# Reading a Binder Interface on a SET Domain Protein

Target, a SET domain-containing protein from Candidatus Pelagibacterales: MYRPLPNQLTIRNSAIEGLGLFSEIKINKDSFIGVTHVKHETFPNSYIRTPLGGFYNHSENPNIIKMGMDIFPGYEFGKTLDLNSLSTISKKNEKNFKYLFLVSLKDIDPGQELVAQYTFYQF
Starting binder, a minibinder of 84 residues: NDIKRVIVLMILLYIMSAIPDATKEELEEAYEQFSEQMKKWSEDESELDLKATLKSNGTKYEIYAKIIFDEDGDIWINVKIHKQ

Backbone model:
Amino acid sequence: MYRPLPNQLTIRNSAIEGLGLFSEIKINKDSFIGVTHVKHETFPNSYIRTPLGGFYNHSENPNIIKMGMDIFPGYEFGKTLDLNSLSTISKKNEKNFKYLFLVSLKDIDPGQELVAQYTFYQF
Amino acid sequence: NDIKRVIVLMILLYIMSAIPDATKEELEEAYEQFSEQMKKWSEDESELDLKATLKSNGTKYEIYAKIIFDEDGDIWINVKIHKQ
Repeated sequence: MYRPLPNQLTIRNSAIEGLGLFSEIKINKDSFIGVTHVKHETFPNSYIRTPLGGFYNHSENPNIIKMGMDIFPGYEFGKTLDLNSLSTISKKNEKNFKYLFLVSLKDIDPGQELVAQYTFYQF
Repeated sequence: NDIKRVIVLMILLYIMSAIPDATKEELEEAYEQFSEQMKKWSEDESELDLKATLKSNGTKYEIYAKIIFDEDGDIWINVKIHKQ
């Protein structure tokens, strides 16, 4: 498994700000994209950020969302997550770890920028 | 909305990890329970406590999900499953 950036994603100049994260392929809504952070409870100031964690921009109209759980989401890039295709994620429950990961909120066409909303509540 | 749907899907993934023998029909019943509760979420709430029941192979489970919207914009999904 390629750990840095999925081959289907690329980094380009963004119309929003600086560099951004873009898809080279179609991503269906409700699809797993990748892990952005791995946090270790025992080492509270150390965690690993993947390239996914560093390159997406903010938008008030997001097409991805970042979520956290204490189980490892062992899906491949682009796995659609719905009741008809649900499958067991990794059973290795490592109690000392928490994982942040990205899921698509909408269909993302080839060439579109992946963007997230940094806050879900307004001022 | 889309966020609510994804949150409930993530809860179901946790349940599948913890109760691997649960059938699709049993998971659909839990999905509906969580989905109905998510309809009541408002954007000014930074924390939600959800509960559903699931019966599988004669065992009854109570499933508690705590959803936390933190100040960094991350959504944390914490699930606890109690066998009855």

## The site

The binder covers a mostly hydrophobic patch. The target's strand residues Ile65, Met67 and Met69 form its middle, with Leu100, Phe101 and Val103 beside them and Phe120 at one side. Loop residues Leu81, Leu83 and Leu86 extend it. Charge sits around it: Lys29, Asp30 and Lys66. The binder brings helix 1, part of helix 2 and strand 3.

Every structure here is modelled, and each change in binding is judged by how a structure prediction model rates the interface, not by a laboratory test. A mutant that ranks higher becomes the best design so far; otherwise all its substitutions are dropped.

## Strand 3 and helix 1 over the central strand

Take p.Tyr31Ile + p.Glu71Asp + p.Ile75Arg + p.Ile77Met. In the binder, Ile75 packs on the target's Ile65, Met67 and Phe120, and both Ile75 and Ile77 pair through their backbones with Gly68. Glu71 grazes Tyr121, and Tyr31 has no steady contact. What happens to affinity?

Prediction: this mutant ranks far lower. The model finds no dependable placement for it, so its new contacts cannot be read. A likely contributor is Arg75, which puts a charge among hydrophobic side chains.

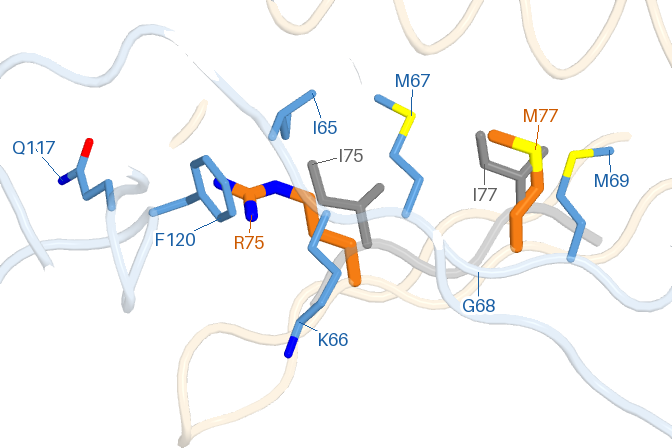
Binder substitutions p.Ile75Arg and p.Ile77Met (orange, old side chains gray) laid onto the earlier pose, with target residues including Ile65, Met67 and Phe120 in blue. Only one of the repeated predictions is pictured each time, with dashes for its possible hydrogen bonds; only those that persist from model to model count as bonds in the text.

Now p.Leu9Ile + p.Tyr14Arg + p.Glu71Met + p.Trp76Asp. Binder Leu9 packs on the target's Asp30, Tyr14 on Met69 and Ile71, and Trp76 on Gly68, Lys98 and Leu100. Glu71 only brushes Tyr121. Better or worse?

Prediction: affinity is expected to fall sharply, again with no trustworthy pose. Two broad aromatic side chains are replaced by charged ones, which probably hurts, though the set cannot be untangled.

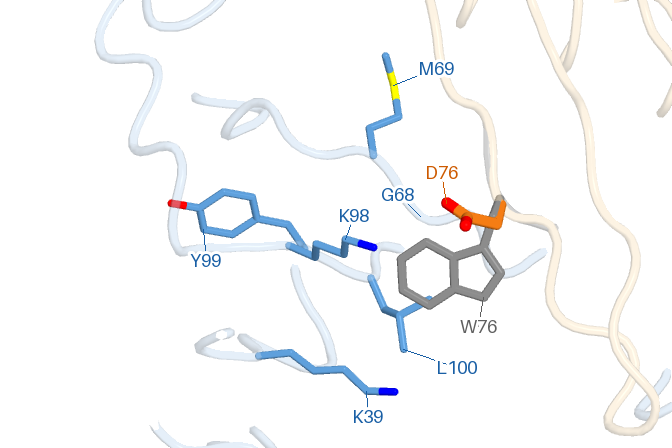
Binder substitution p.Trp76Asp laid onto the earlier pose, near the target's Gly68, Lys98 and Leu100.

What of p.Ile7Lys + p.Leu12Met + p.Lys24Tyr + p.Glu71Met? Binder Ile7 packs on the target's Met67 and Leu12 on Leu83. Lys24 packs on Asn84 and hydrogen-bonds to it, while Glu71 has its slight touch on Tyr121.

Prediction: the mutant comes out far behind, and its binding mode is left unresolved. Lys7 would set a charge against Met67, a plausible but unproven cause.

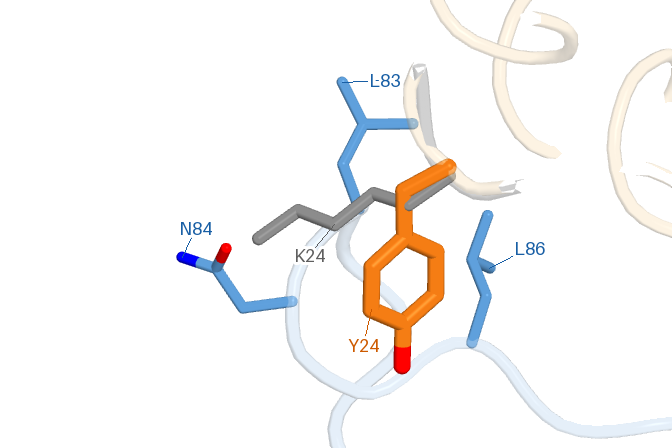
Binder substitution p.Lys24Tyr laid onto the earlier pose, near the target's Leu83, Asn84 and Leu86.

One substitution travels alone: p.Asp74Thr. Binder Asp74, on strand 3, forms a salt bridge with the target's Lys66 and packs on Leu100. Is losing that charge costly?

Prediction: no, the mutant ranks better and becomes the best design so far. Thr74 hydrogen-bonds to Lys66 and packs on it, while binder Asp72 picks up a salt bridge with the same lysine. Lys66 thus still has a charged partner, which may be why the swap is tolerated; why it improves the ranking is less clear, since helix 1 loses two contacts.

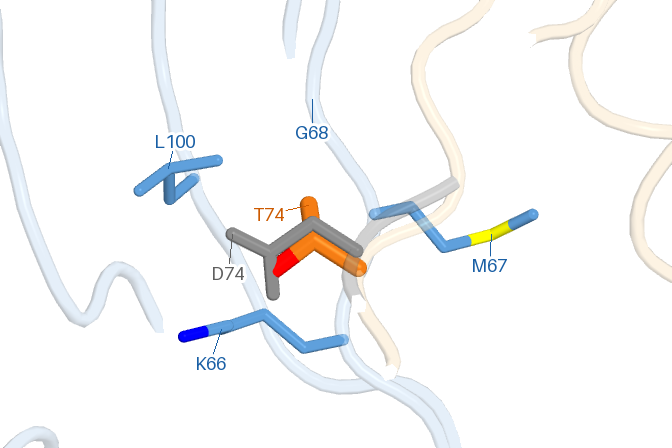
Binder substitution p.Asp74Thr near the target's Lys66, Met67, Gly68 and Leu100.

## Helix 1 and its charged end

Consider p.Arg5His + p.Lys24Trp + p.Glu45Met + p.Phe69Met. Binder Arg5 forms a salt bridge with the target's Asp30, despite Lys29 close by. Phe69 packs on Phe120, Lys24 lightly touches Leu83 and Asn84, and Glu45 has no steady contact. Does affinity hold?

Prediction: it is expected to drop steeply, with no reliable pose. Histidine is a weaker partner for Asp30 than arginine, being mostly uncharged at neutral pH, but three other changes share the blame.

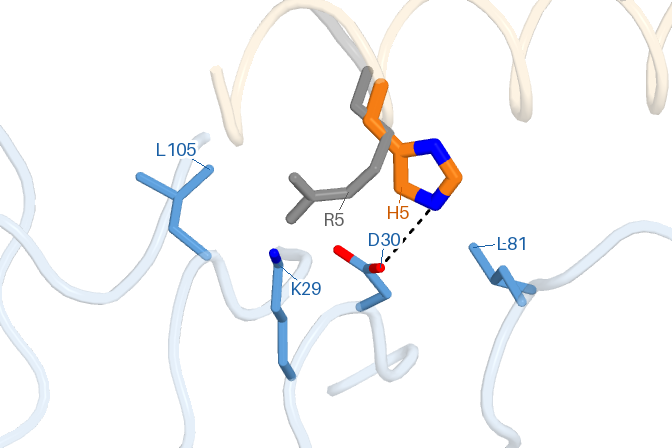
Binder substitution p.Arg5His near the target's Lys29, Asp30 and Leu105.

Next, p.Asp2Tyr + p.Leu9Ala + p.Leu13Thr + p.Asp44Glu. Binder Asp2 packs on the target's Leu105, and Leu9 on Leu81 and Asp82. Leu13 reaches Ile71, Pro73, Leu86, Ile89 and Lys91; Asp44 barely meets Tyr121. Where does this rank?

Prediction: much worse, with the complex not confidently placed. Ala9 and Thr13 are both smaller than leucine, so lost hydrophobic cover is a reasonable suspicion.

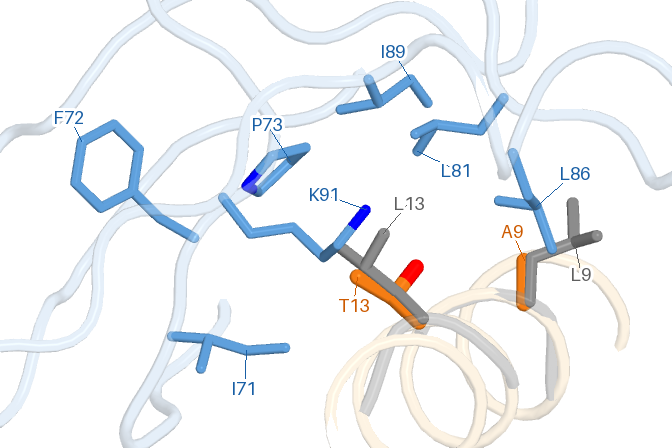
Binder substitutions p.Leu9Ala and p.Leu13Thr laid onto the earlier pose, near the target's Ile71, Pro73, Leu81 and Leu86.

Can polar groups enter the middle? Try p.Asp2Ser + p.Val6Asn + p.Ser17Phe + p.Ile75Asp. Binder Val6 packs on the target's Met67 and Val103, Ile75 on Ile65, Met67 and Phe120, Asp2 on Leu105, and Ser17 on Lys91.

Prediction: the mutant falls far behind, and no contacts can be trusted. Asn6 and Asp75 both bring polarity to hydrophobic ground, the likeliest difficulty.

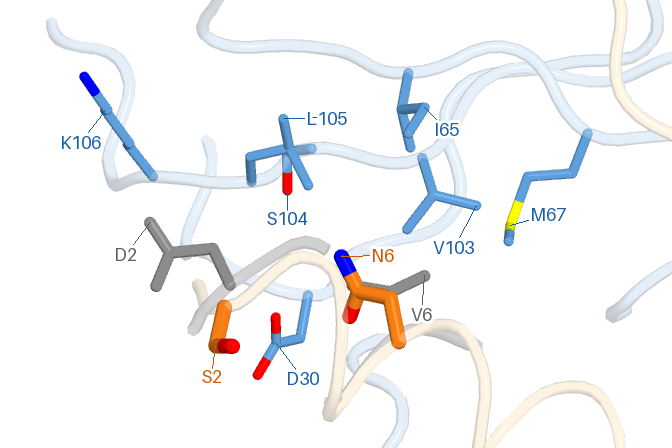
Binder substitutions p.Asp2Ser and p.Val6Asn laid onto the earlier pose, near the target's Met67, Val103 and Leu105.

Then p.Arg5Tyr + p.Asp44Glu + p.Glu71Ser + p.Ile77Phe. Binder Arg5 still holds its salt bridge with the target's Asp30, and Ile77 packs on Met67 and Met69. Asp44 and Glu71 make only light touches, on Tyr121 and on Tyr118 and Thr119. Is a larger, more aromatic set an improvement?

Prediction: affinity is expected to be greatly reduced, and the pose is uncertain. Tyr5 cannot replace arginine's positive charge opposite Asp30, which may matter here.

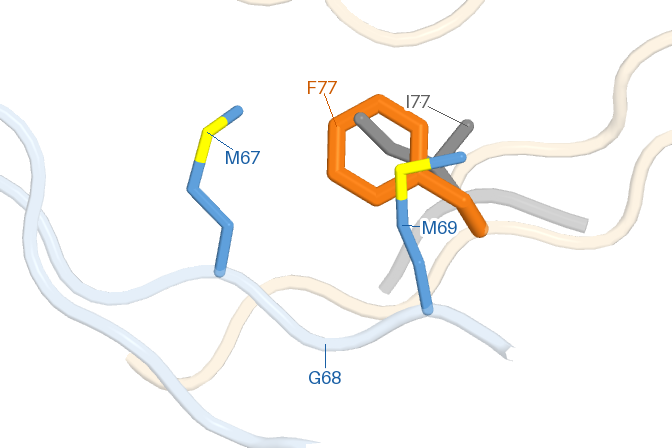
Binder substitution p.Ile77Phe laid onto the earlier pose, near the target's Met67, Gly68 and Met69.

## Helix 2, the loops and the rim

How does p.Met16Lys + p.Lys24Leu + p.Glu43Pro + p.Glu62Lys fare? Binder Met16 packs on the target's Leu86 and Ser87. Lys24 is only in light contact with Leu83 and Asn84, as is Glu43 with Phe120 and Tyr121. Glu62 has no steady contact.

Prediction: it ranks higher, and all four substitutions carry forward. Leu24 now packs on Leu83 and Asn84, Pro43 packs on Phe123, and Lys16 keeps its predecessor's contacts. Leucine against Leu83 is a sensible hydrophobic match, but the gain belongs to the set.

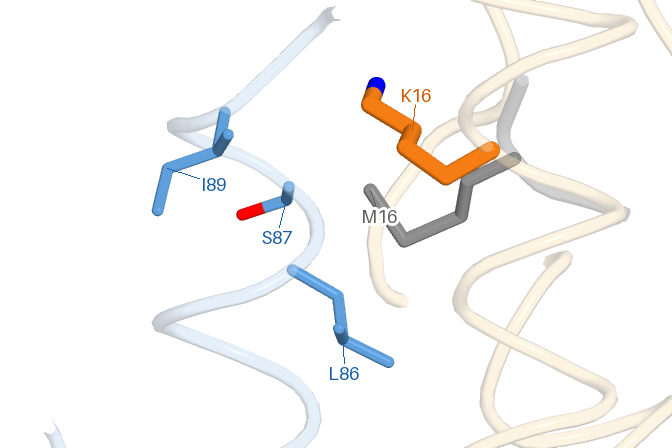
Binder substitution p.Met16Lys near the target's Leu86, Ser87 and Ile89.

Now p.Val6Tyr + p.Leu12Arg + p.Leu27Ile + p.Phe69Leu. Binder Val6 packs on the target's Met67 and Val103, Leu12 on Leu83, and Phe69 on Phe120; Leu27 skims Leu83 and Ser87. Could a tyrosine at position 6 add something?

Prediction: it adds contacts, yet the mutant ranks far worse. Tyr6 hydrogen-bonds to Asp30 and to the backbone of Leu105, but Met67 loses its partner there. Leu69 no longer reaches Phe120, and binder Asp2 and Ile3 lose packing on Leu105. The larger Tyr6 may disturb its neighbours.

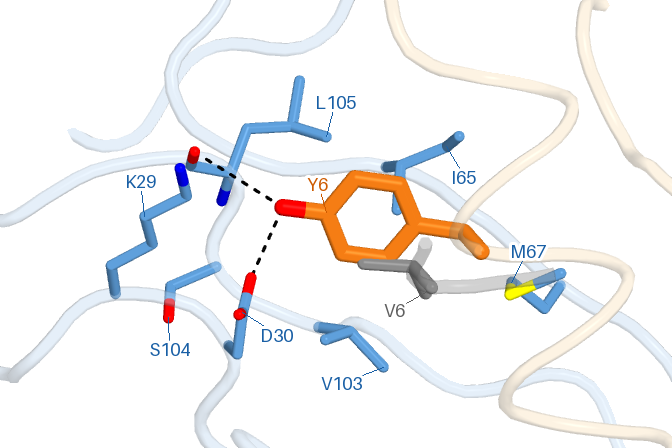
Binder substitution p.Val6Tyr near the target's Asp30, Met67, Val103 and Leu105.

What does p.Asp2Glu + p.Ser17Arg + p.Leu24Met + p.Gly73Arg do? Binder Asp2 packs on the target's Leu105 and Leu24 on Leu83 and Asn84. Gly73 pairs through its backbone with Tyr118, and Ser17 lightly touches Ile71 and Lys91.

Prediction: the mutant ranks lower. Arg17 gains hydrogen bonds to the backbones of Phe72 and Ser90, and Arg73 one to His58, but the backbone pairing with Tyr118 disappears. That loss may outweigh the additions; Glu2 and Met24 keep the old contacts.

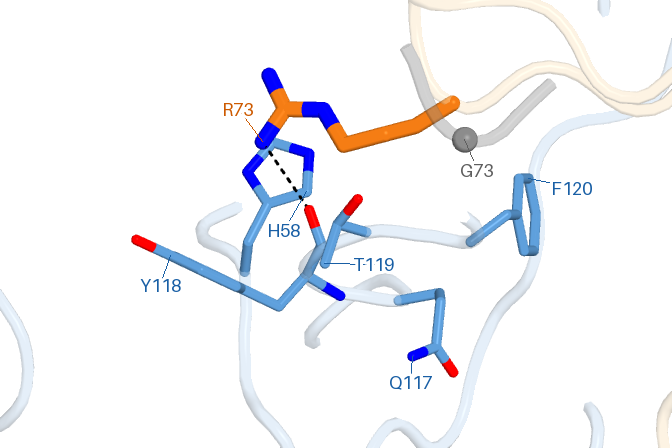
Binder substitution p.Gly73Arg near the target's His58, Tyr118 and Thr119.

## The hydrophobic middle

Does more aromatic surface help in p.Ile3Phe + p.Met10Tyr + p.Leu24Tyr + p.Pro43Tyr? Binder Ile3 packs on the target's Ile65 and Leu105, Met10 on Met67, Met69 and Phe101, Leu24 on Leu83 and Asn84, and Pro43 on Phe123.

Prediction: affinity is expected to stay about level. Phe3 adds Pro62 and Phe120, and Tyr10 adds Leu81 and Val103, but Tyr43 loses Phe123 and Thr74 its hydrogen bond to Lys66. Gains and losses may roughly cancel.

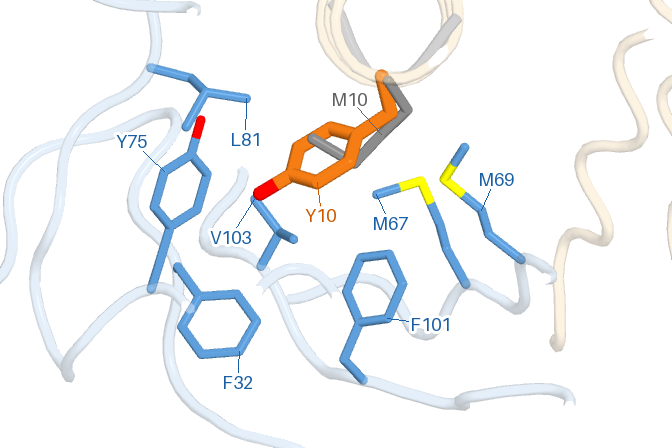
Binder substitution p.Met10Tyr near the target's Met67, Met69, Leu81 and Phe101.

And p.Leu13Phe + p.Glu28Gln + p.Asp44Asn + p.Glu71Trp? Binder Leu13 packs on the target's Ile71, Pro73 and Leu86, and Glu28 on Leu83. Glu71 hardly meets Tyr118 and Thr119; Asp44 touches nothing steadily.

Prediction: the mutant draws level with the best design so far. Phe13 adds Tyr75 and Ile89, Gln28 keeps Leu83, and even Trp71 makes only slight contact. The extra packing by Phe13 brings no visible benefit.

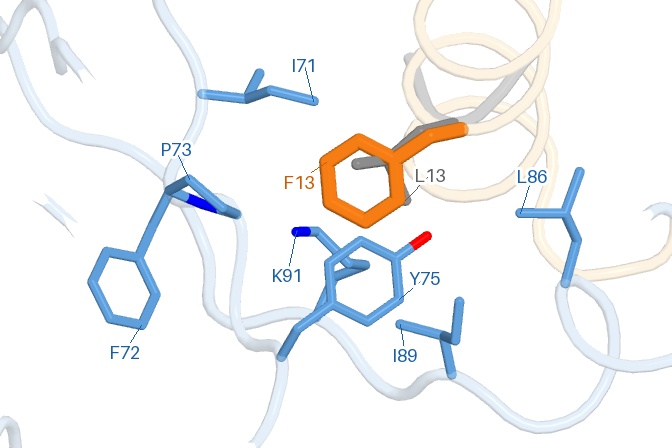
Binder substitution p.Leu13Phe near the target's Ile71, Pro73, Tyr75 and Leu86.

Weigh p.Leu9Phe + p.Leu27Met + p.Ile75Val + p.Ile77Ser. Binder Leu9 packs on the target's Leu81 and Asp82, Ile75 on Ile65, Met67 and Phe120, and Ile77 on Met67 and Met69. Leu27 is a marginal contact.

Prediction: no real difference in rank. Ser77 loses its packing and Val75 its hold on Phe120, but both keep their backbone pairing with the target strand, which perhaps steadies the pose. Phe9 packs as leucine did.

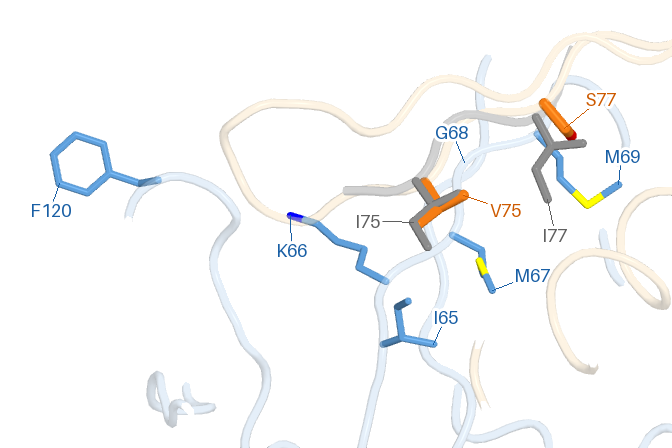
Binder substitutions p.Ile75Val and p.Ile77Ser near the target's Ile65, Met67, Gly68 and Met69.

What if p.Ile75Val stands alone? Binder Ile75 packs on the target's Ile65, Met67 and Phe120 and pairs with Lys66 and Gly68 through its backbone.

Prediction: the ranking is essentially unchanged. Val75 keeps every one of those contacts, as expected of a slightly smaller side chain of the same kind.

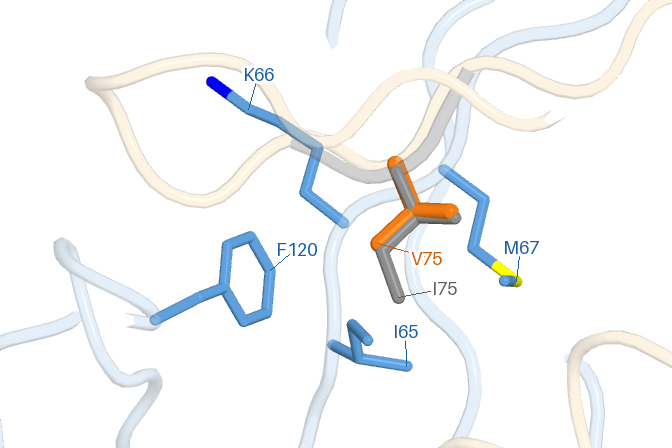
Binder substitution p.Ile75Val near the target's Ile65, Lys66, Met67 and Phe120.

## Strand 3 and helix 1 together

Combine p.Asp2Glu + p.Met10Leu + p.Ile75Val + p.Trp76Phe. Binder Asp2 packs on the target's Leu105, Met10 on Met67, Met69 and Phe101, and Trp76 on Gly68, Lys98 and Leu100; Ile75 sits as before. Does the set move the ranking?

Prediction: it comes out ahead, and all four substitutions are kept. Glu2 adds Lys106, an opposite charge, Leu10 adds Leu81, and Phe76 exchanges Lys98 for Phe97. Since p.Ile75Val alone changes little, the gain probably depends on the others or on the combination.

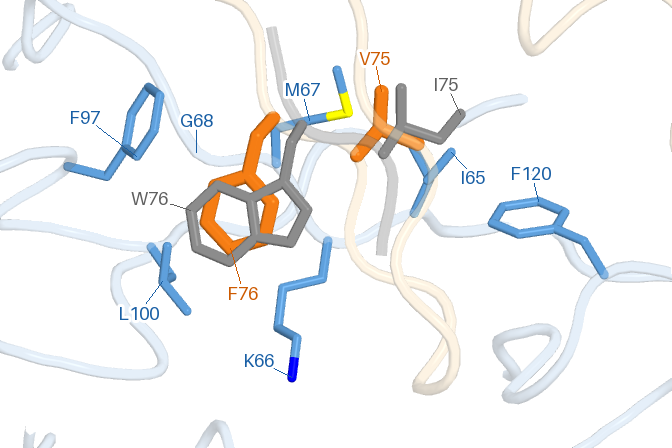
Binder substitutions p.Ile75Val and p.Trp76Phe near the target's Ile65, Met67, Phe97 and Leu100.

Now p.Glu2Tyr + p.Arg5Tyr + p.Leu10Arg + p.Asp72Phe. Binder Glu2 packs on the target's Leu105 and Lys106, Arg5 and Asp72 form salt bridges with Asp30 and Lys66, and Leu10 packs on Met67, Met69, Leu81 and Phe101. Can these be exchanged?

Prediction: the mutant ranks far lower, without a convincing pose. It removes charges that have partners and puts Arg10 where the surroundings are hydrophobic; either could contribute.

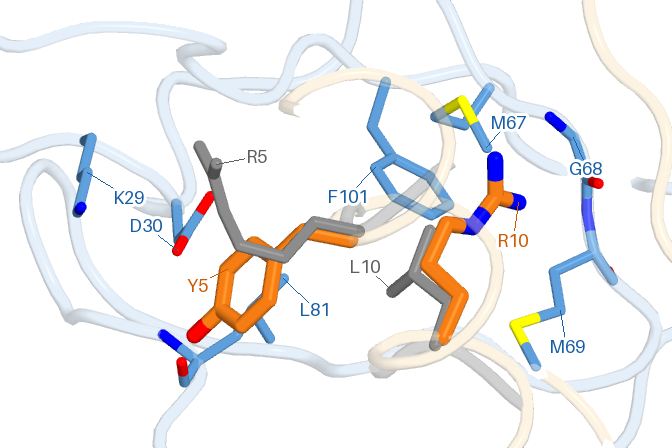
Binder substitutions p.Arg5Tyr and p.Leu10Arg laid onto the earlier pose, near the target's Asp30, Met67, Leu81 and Phe101.

Finally, p.Leu13Ala + p.Pro43Met + p.Gly73Met + p.Ile77His. Binder Leu13 packs on the target's Pro73 and Leu86, Gly73 pairs through its backbone with Tyr118, Ile77 packs on Met67 and Met69, and Pro43 is in faint contact with Phe120 and Tyr121. What is the verdict?

Prediction: affinity is expected to be reduced. Met73 packs on four residues, Gln117 to Phe120, but the backbone pairing is lost. His77 keeps its packing and hydrogen-bonds to the backbone of Gly68. Ala13 reaches only Ile89, so the smaller side chain may be part of the cost.

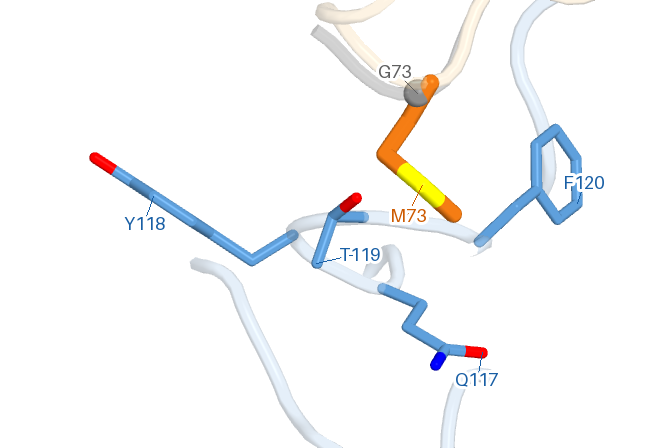
Binder substitution p.Gly73Met near the target's Gln117, Tyr118, Thr119 and Phe120.

The overall best is therefore the mutant that adds p.Asp2Glu, p.Met10Leu, p.Ile75Val and p.Trp76Phe to the earlier gains. It is predicted to rank far better than the starting binder.

Final design: NEIKRVIVLLILLYIKSAIPDATLEELEEAYEQFSEQMKKWSPDESELDLKATLKSNGTKYKIYAKIIFDEDGTVFINVKIHKQ

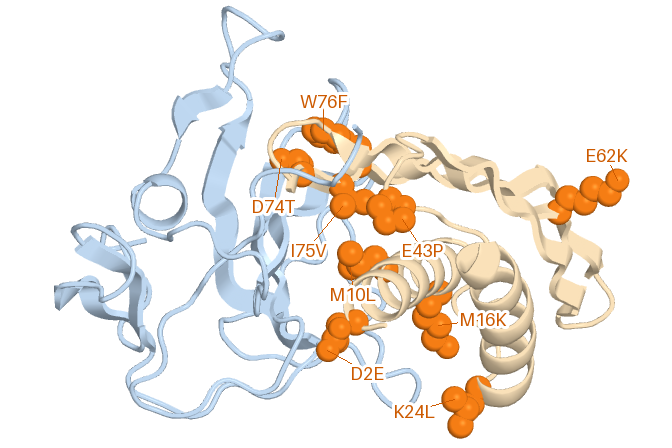
The whole final complex, target pale blue and binder pale orange, with side chains that differ from the start as orange spheres.

## What this target wants from a binder

The predictions favor a hydrophobic core on binder positions 6, 9, 10, 12, 13, 75 and 76, facing the target's Met67, Met69, Leu81, Leu83, Leu86 and Leu100. Position 75 accepts isoleucine or valine equally; position 10 takes leucine, methionine or tyrosine. Charged residues at 10, 75 or 76 appear only in mutants that rank far lower, always with other changes. At 13, leucine and phenylalanine hold up, while alanine and threonine occur in weaker sets.

Around that core, the predictions favor keeping Arg5 opposite the target's Asp30 and Asp72 opposite Lys66. Threonine at 74 is the clearest single improvement, because it was tried alone. Leucine at 24 suits Leu83, though its benefit is not isolated.

Strand 3 also works through its backbone. Gly73 looks worth keeping: arginine and methionine there both lose the pairing with Tyr118, in mutants that rank lower. Position 77 is more forgiving, since serine holds level while pairing with Gly68.

The main things to avoid are charge in the hydrophobic middle, loss of the paired charges at its edge, and the assumption that more contacts mean a better rank.